# Fitting a nanobody to a strand edge lined with charges

How do you grip a surface where greasy patches lie among long, flexible, charged side chains? Our target, the ribosomal subunit interface protein from Bacteroidota, or possibly one domain of it, poses that problem. The site takes in the face of a beta sheet, a strand edge and a neighbouring helix, and any polar group that a binder covers needs a partner in place of the water it loses.

The target sequence is: MQIYIHSVRFDAEKKLINFINKKMEKLIKFDDELISSDVFLRIENSTDKSNKLVEVKINSGFKELFASKKRETFEEAVDNVQEILIRLVKKNKQKKRST

Our starting nanobody is: EVQLVESGGGVVQPGGSLRLSCAASGFTFSDYNMHWVRQAPGKGPEWVSSINYFGGYTLYADSVKGRFTISRDNSKNTLYLQMNSLRPEDTALYYCARTPADGGFIVYDGDSFDYSSQGTLVTVSS

Predicted structure:
Amino acid sequence: MQIYIHSVRFDAEKKLINFINKKMEKLIKFDDELISSDVFLRIENSTDKSNKLVEVKINSGFKELFASKKRETFEEAVDNVQEILIRLVKKNKQKKRST
Amino acid sequence: EVQLVESGGGVVQPGGSLRLSCAASGFTFSDYNMHWVRQAPGKGPEWVSSINYFGGYTLYADSVKGRFTISRDNSKNTLYLQMNSLRPEDTALYYCARTPADGGFIVYDGDSFDYSSQGTLVTVSS
Repeated sequence: MQIYIHSVRFDAEKKLINFINKKMEKLIKFDDELISSDVFLRIENSTDKSNKLVEVKINSGFKELFASKKRETFEEAVDNVQEILIRLVKKNKQKKRST
Repeated sequence: EVQLVESGGGVVQPGGSLRLSCAASGFTFSDYNMHWVRQAPGKGPEWVSSINYFGGYTLYADSVKGRFTISRDNSKNTLYLQMNSLRPEDTALYYCARTPADGGFIVYDGDSFDYSSQGTLVTVSS
């Protein structure tokens, strides 16, 4: 699966990029036909500590999957998004096989 | 009471344009991703387009890419779909739907939509 990481209006550290790549690559365990992932990293204009937004789009070759979370760190948000995406990948694979 | 009310449907010739609006009330519009879905007569629902809660990320079905533009105005609590170069196969009931901004969805999965409007009819014929 190809993984594209977009840091909006800031430069993401290599350590964070590597973490995101590892987390997104694990989705293949649940569907090895996934094509690509677009990961958008944003820092929202807020006084709230939970201002790190992660949005992920998955091109599954069938239906597209979308998940997002806002947390205090990008790593926490990525972890939460991965949990959502694992559920969506499993559900989408079942729908793909029933077409 | 959550409400989504569409307008802008009608009859148009092939190659024509229409702009659909979906007015939101009864909830904080900027907390939701928004979606357009259509259902042709005798067919199942087809996802058309999605836009994230602040308007910075848009998705389109391959069948409408380059012809349709989704947008939103959070100050007016309104979602839009600009439809250009319309074809007879675009004839359908068009409705809008929402999902929470900090959740996930499969593009076109009714289980993800927590509210959907009733729809406005678009007919493309000569």

Residues are numbered sequentially along each chain, with no antibody numbering scheme. Every structure here is predicted, and every outcome is computed from the modelled interface rather than measured.

At the start, binder residues 52 to 59 lie against the target's sheet. A second binder segment, from 101 to 109, pairs with the backbone of target Glu64, Phe66 and Ser68 and reaches the helix. Each round makes its replacements in the best design so far and is judged against it.

## The strand edge and its surroundings

In round one, the Gly104Asp change is predicted to hurt badly. The binder's glycine sits just within reach of target Phe66, Ala67, Ile84 and Leu88, and with aspartate the complex has no reliable placement. A plausible reading is that this mostly nonpolar spot offers neither room nor a partner for a carboxylate.

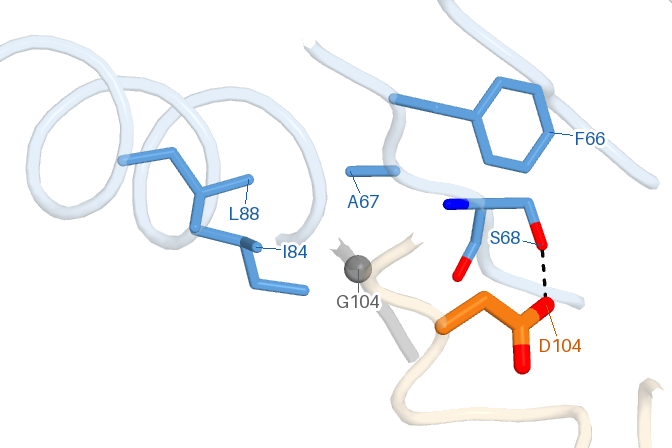
Gly104Asp, with the old residue in gray, the new side chain in orange, and target Phe66, Ala67, Ser68, Ile84 and Leu88 in blue. Each close-up shows one of several predicted models, with close polar atoms joined by dashes; the text goes by what most predictions agree on, which may be fewer bonds.

In round two, the interaction made by the Phe54Tyr/Tyr108Asp variant gains predicted strength, and we carry both replacements forward. Binder Tyr54 still rests against target Arg42 and Leu53, and it adds hydrogen bonds to Arg42 and Glu55, as a ring tipped with a hydroxyl can. Binder Asp108 makes a backbone hydrogen bond to target Lys63, which the tyrosine only grazed. Binder Asp102 also picks up a bond to the backbone of target Lys70. We cannot divide the credit from this round.

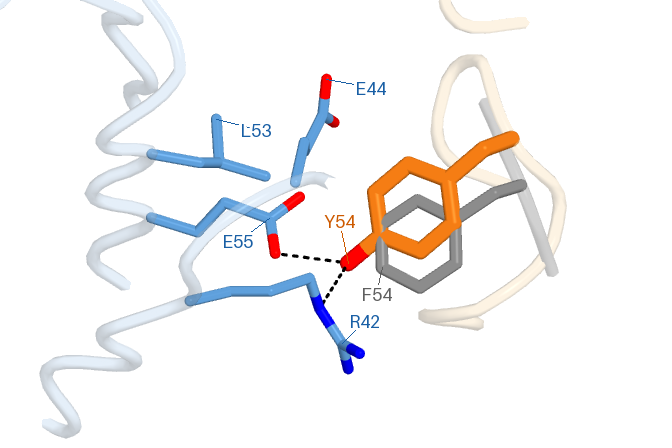
Phe54Tyr beside target Arg42, Glu44, Leu53 and Glu55.

In round three, the computed binding outcome for Ile106Met is a loss. The binder's isoleucine nestles between strand and helix, against target Lys63, Leu65, Leu88, Lys91 and Asn92. Methionine keeps most of these but trades Leu88 for Lys95. Perhaps its flexible, unbranched chain fits less snugly, and isoleucine stays.

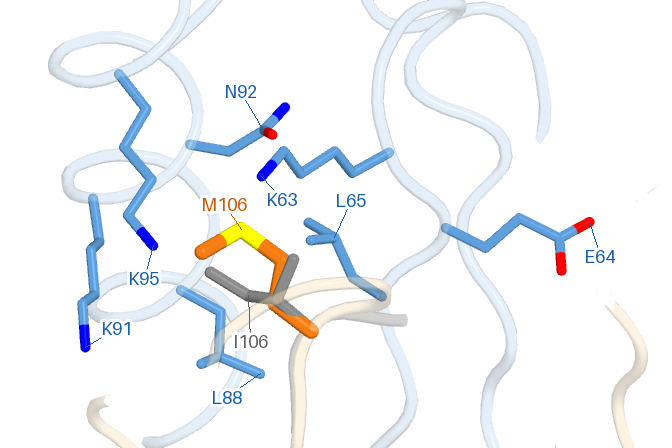
Ile106Met among target Lys63, Leu65, Leu88, Lys91, Asn92 and Lys95.

The Asp108Thr change, in round four, seems to hurt in the prediction. The binder loses its backbone hydrogen bond to target Lys63, and threonine hardly reaches that residue. The negative charge may help hold this stretch of loop near the lysine, so we keep aspartate.

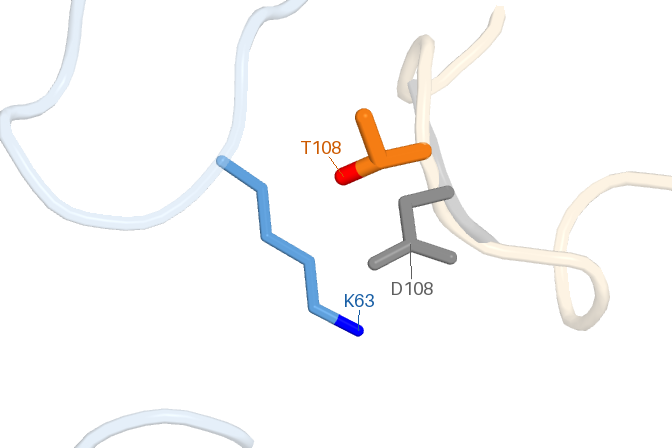
Asp108Thr next to target Lys63.

## The sheet face and the paired strand

In round five, the Tyr53Met variant is expected to keep about the strength of the best design so far. The binder's tyrosine hydrogen-bonds to target Glu44 and leans on Leu53, while methionine finds no lasting partner. Binder Tyr54 shifts from target Arg42 to Lys70, binder Ala101 loses its bond to target Ser68, and binder Asn52 meets target Phe66. The new contacts may offset the lost ones. With nothing gained, Tyr53 stays.

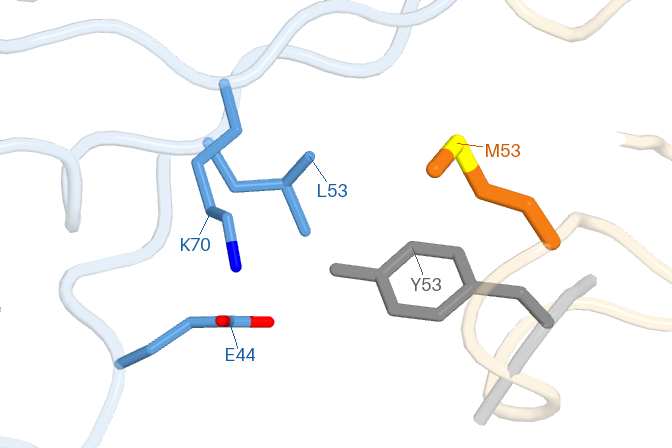
Tyr53Met with target Glu44, Leu53 and Lys70.

For Asn52Tyr/Gly103Tyr/Val107Tyr, in round six, the predicted outcome is a loss. The original binder residues bond, respectively, to target Glu55 and to the backbones of Ser68 and Glu64. The variant cannot be positioned with confidence, so we have no new contacts to read. The added rings may crowd a close approach, but we cannot single one out.

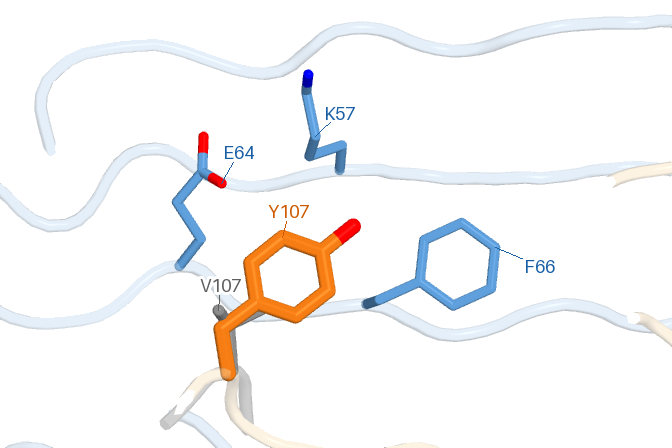
Val107Tyr near target Lys57, Glu64 and Phe66.

In round seven, the Tyr53Trp/Asp102Pro change is computed to hurt. Binder Asp102 forms salt bridges with target Lys69 and Arg71 and bonds to the backbone of Lys70, all of which uncharged proline gives up. The tryptophan turns from target Glu44 and Leu53 toward Ser68 and Lys70, while binder Asn52 and Tyr54 lose their bonds to target Glu55 and Arg42, respectively. Lost charge pairing is a likely contributor, though both loops are disturbed.

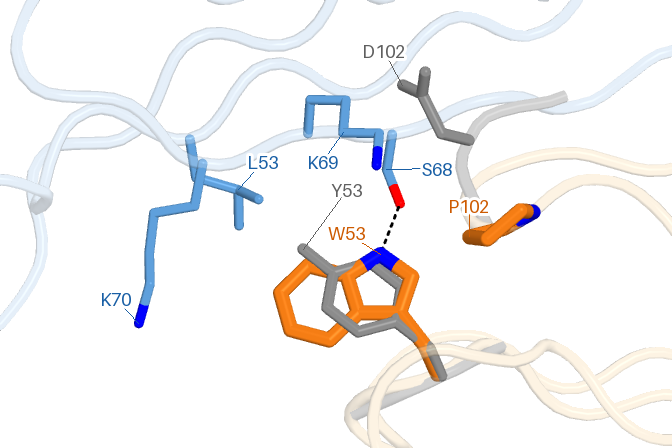
Asp102Pro and Tyr53Trp, with the old binder laid onto the new pose, near target Leu53, Ser68, Lys69 and Lys70.

In round eight, the interaction made by the Ala101Leu/Gly103Leu/Phe105Tyr variant loses modelled strength. Binder Tyr105 preserves the backbone pairing and packing with target Phe66. Neither leucine keeps its predecessor's backbone bond to target Ser68, however, and binder Asp102, between them, lets go of target Lys69 and Lys70. This suggests that bulk here lifts the loop away from the strand.

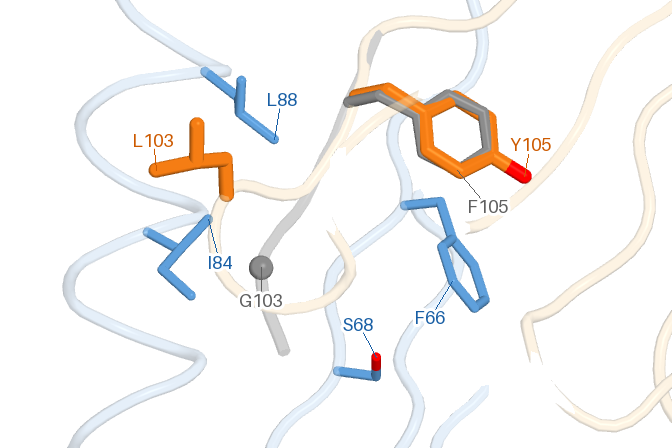
Phe105Tyr and Gly103Leu with target Phe66, Ser68, Ile84 and Leu88.

## The aromatic patch and the groove beside the helix

In round nine, the computed outcome for Tyr53Ser/Tyr57Arg/Ile106Ala is a loss. Binder Arg57 keeps the tyrosine's contact with target Phe40 and gains a salt bridge to Glu55, but leaves target Lys57 and Phe66. Binder Ser53 has no consistent partner, and Ala106 only skims the groove that isoleucine filled. The new salt bridge apparently cannot pay for the missing packing.

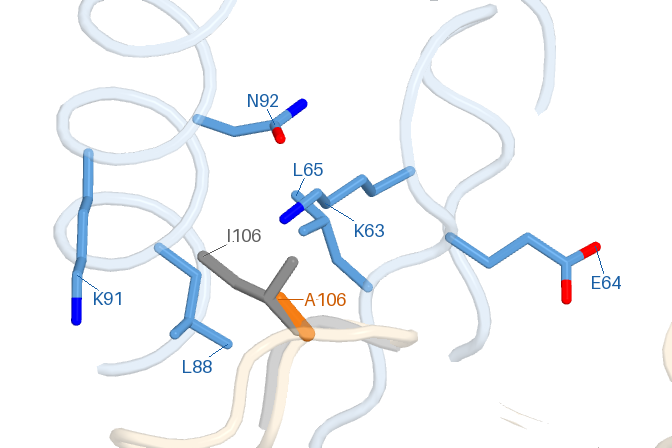
Ile106Ala among target Lys63, Glu64, Leu65, Leu88, Lys91 and Asn92.

The Tyr57Ile/Ile106Leu/Val107Thr change, in round ten, is predicted to help greatly, and this variant becomes the best design so far. Binder Ile57 lies against target Phe40, Glu55 and Phe66, and binder Leu106 against target Lys63, Leu65, Asn92 and Lys95. Threonine, shaped like valine but bearing a hydroxyl, keeps the pairing with target Glu64 and adds a bond to its backbone.

Elsewhere, binder Leu59 reaches target Glu64, binder Asp108 exchanges its backbone bond to target Lys63 for a salt bridge, and binder Ala101 loses its bond to target Ser68. The gain belongs to the replacements as a set.

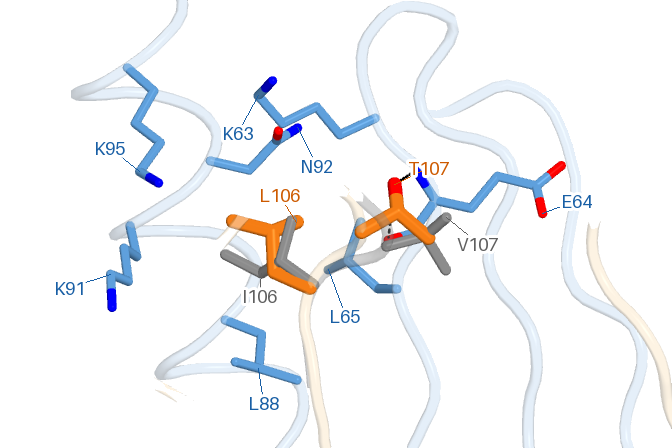
Ile106Leu and Val107Thr with target Lys63, Glu64, Leu65, Asn92 and Lys95.

In round eleven, the Ile57Gln variant gains predicted strength over the best design so far, and we carry it forward. Glutamine still covers target Phe40 and Phe66, but it also hydrogen-bonds to target Glu55 and Lys57. Binder Thr58 adds a backbone bond to the same lysine. An amide both donates and accepts hydrogen bonds, which probably suits a spot where an acid and a base sit together.

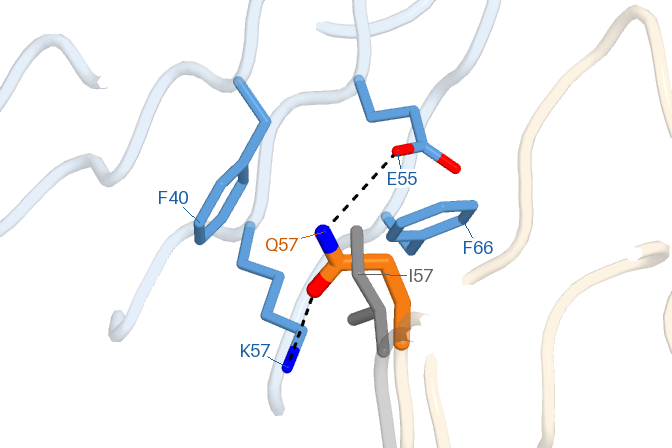
Ile57Gln against target Phe40, Glu55, Lys57 and Phe66.

In round twelve, the modelled binding outcome for Tyr53Trp/Gln57Ile/Thr107Pro is a large loss. Tryptophan touches target Glu44 without bonding to it, and isoleucine forfeits the glutamine's hydrogen bonds. Proline, which has no backbone NH to donate, loses the pairing with target Glu64. Binder Asp109 also loses its salt bridge to target Lys95, though binder Asp108 gains a backbone bond there. Round eleven points to a cost at position 57, and broken strand pairing probably adds to it.

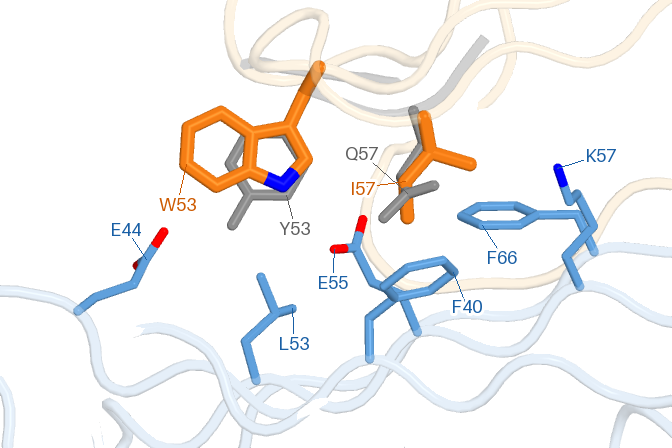
Gln57Ile and Tyr53Trp with target Phe40, Glu44, Leu53, Glu55, Lys57 and Phe66.

In round thirteen, the Tyr53Arg/Thr58Ser change is expected to hurt severely. Arginine abandons target Glu44 and Leu53 and puts its positive charge near target Lys70. Serine loses the backbone bond to target Lys57, and binder Tyr54 and Gln57 both stop bonding to target Glu55. Since methionine was tolerated at binder position 53, repulsion or the disrupted network seems a better explanation than the missing tyrosine alone.

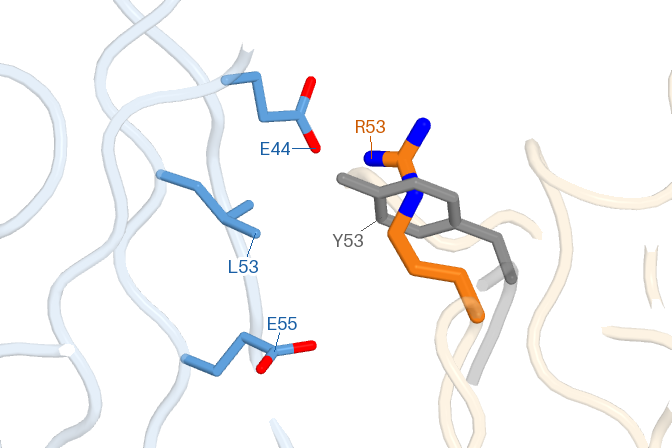
Tyr53Arg near target Glu44, Leu53 and Glu55.

In round fourteen, the interaction made by the Phe105Ile/Thr107Glu variant loses much of its predicted strength. Binder Phe105 and Thr107 pair with and lie against target Phe66 and Glu64, whereas the variant yields no trustworthy arrangement. Removing the ring or bringing an acid toward Glu64 could each be responsible.

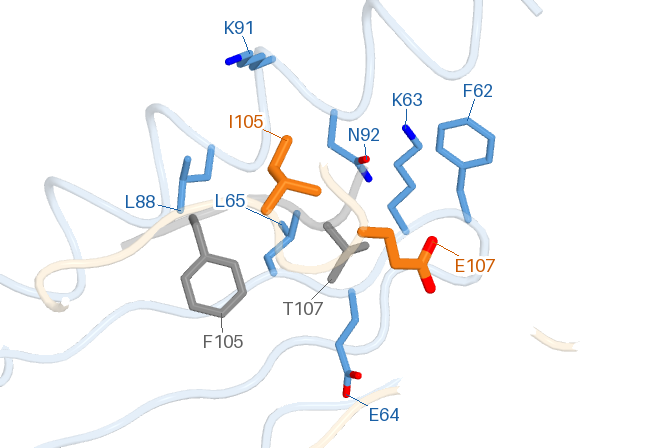
Phe105Ile and Thr107Glu with target Phe62, Lys63, Glu64, Leu65 and Leu88.

For Gln57Phe/Leu106Ala/Thr107Val, in round fifteen, the computed outcome is a large loss. Phenylalanine covers target Phe40 and Phe66 but cannot hydrogen-bond to Glu55 or Lys57. Alanine leaves the groove mostly empty, and valine keeps the pairing with target Glu64 without threonine's extra bond. Binder Thr58 and Leu59 lose contacts too. Each replacement removes something, so the cost may be shared.

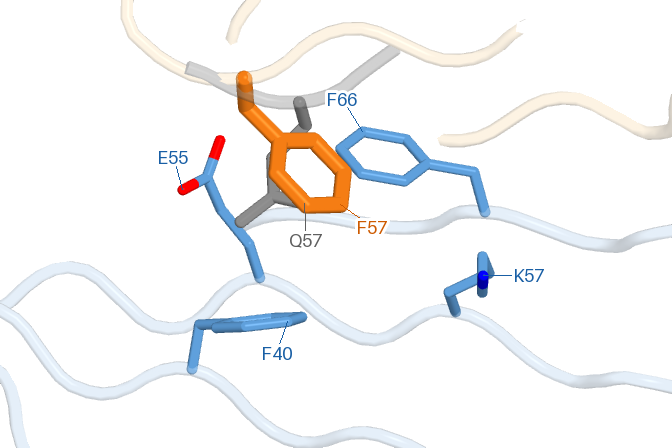
Gln57Phe against target Phe40, Glu55, Lys57 and Phe66.

In round sixteen, the Tyr53Trp/Leu106Ser/Thr107Val change seems to hurt in the model. Tryptophan loses the hydrogen bond to target Glu44, and valine again lacks the extra bond to target Glu64. Small, polar serine merely brushes the groove where leucine meets target Lys63, Leu65, Lys91, Asn92 and Lys95. That lost packing plausibly matters, though this round does not isolate it.

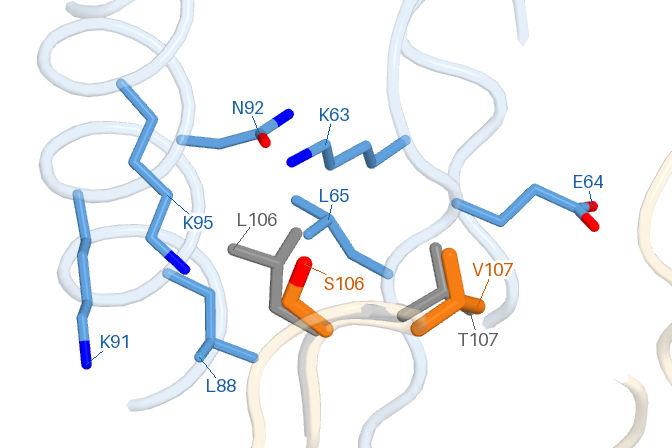
Leu106Ser and Thr107Val among target Lys63, Glu64, Leu65, Lys91, Asn92 and Lys95.

In round seventeen, the Leu106Asn variant loses predicted strength against the best design so far. Asparagine is nearly leucine's size, yet it retains packing only with target Leu65. Binder Asp109 also loses its salt bridge to target Lys95, despite new contacts nearby. Lysines have long hydrocarbon stems, which may be why this charged-looking groove prefers a nonpolar occupant.

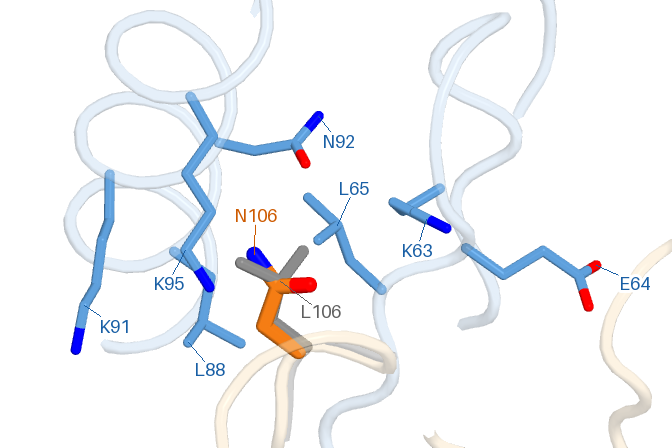
Leu106Asn among target Lys63, Leu65, Lys91, Asn92 and Lys95.

## The polar groups of the sheet and helix

In round eighteen, the predicted binding outcome for Asn52Ser/Leu59Asn is a large loss. The shorter serine gives up the hydrogen bond to target Glu55. Binder Asn59 bonds to target Lys57 and touches Phe66, replacing leucine's packing against Lys57 and Glu64. Meanwhile binder Gln57 loses its bond to target Glu55 and its packing with Lys57 and Phe66, suggesting that one or both original neighbours help to seat it.

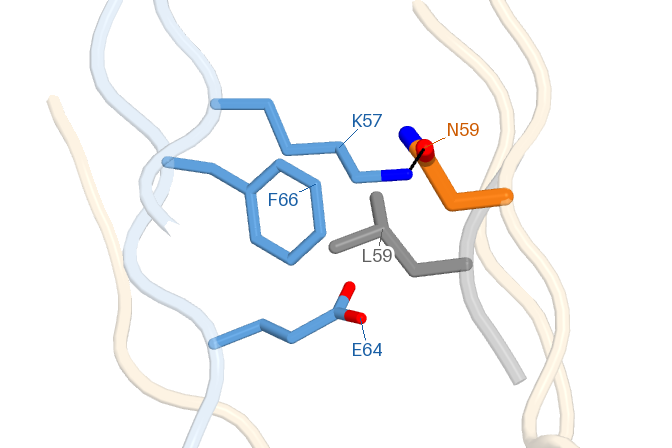
Leu59Asn beside target Lys57, Glu64 and Phe66.

In round nineteen, the Tyr54Asp/Phe105Ile/Asp109Thr change is computed to hurt badly. It puts an acid where the binder's tyrosine bonds to target Glu55, removes the ring that lies against target Phe66, and takes away the charge that pairs with target Lys91 and Lys95. Any of these could matter, but the modelled complex is too uncertain to tell us which.

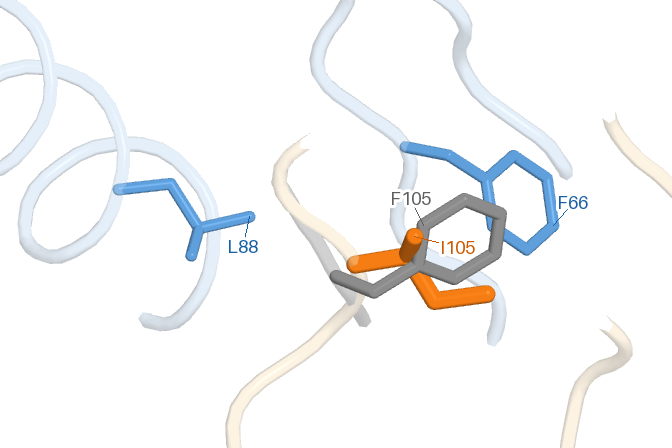
Phe105Ile near target Phe66 and Leu88.

## The whole interface

The best design overall is the round eleven variant, Phe54Tyr/Tyr57Gln/Ile106Leu/Val107Thr/Tyr108Asp relative to the start. It is predicted to bind far better than the starting nanobody, with a confidently modelled interface.

Its sequence is: EVQLVESGGGVVQPGGSLRLSCAASGFTFSDYNMHWVRQAPGKGPEWVSSINYYGGQTLYADSVKGRFTISRDNSKNTLYLQMNSLRPEDTALYYCARTPADGGFLTDDGDSFDYSSQGTLVTVSS

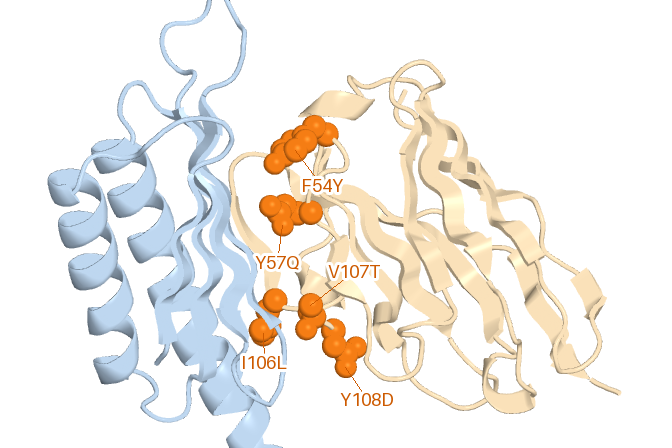
The whole final complex, with the target in pale blue, the binder in pale orange and the side chains that differ from the start as orange spheres.

So what does this target want? Along the strand edge, the predictions favor backbone pairing from binder Gly103, Phe105 and Thr107 to target Ser68, Phe66 and Glu64, with glycine at binder position 104 and a branched, nonpolar residue such as leucine at 106. Around that core they favor acids: binder Asp102 for target Lys69 and Arg71, binder Asp108 for target Lys63, and binder Asp109 for target Lys91 and Lys95.

On the sheet face, they favor side chains that pack and hydrogen-bond at once. Binder Asn52, Tyr54 and Gln57 converge on target Glu55, with binder Leu59 packed alongside, while binder position 53 accepts tyrosine or methionine.

Single replacements argue against aspartate at binder position 104, methionine or asparagine at 106, and threonine at 108. With less certainty, because these changes came in groups, the predictions also disfavor bulk at 101 and 103, proline at 102 or 107, losing the ring at 105, and placing a charge beside a like charge on the target.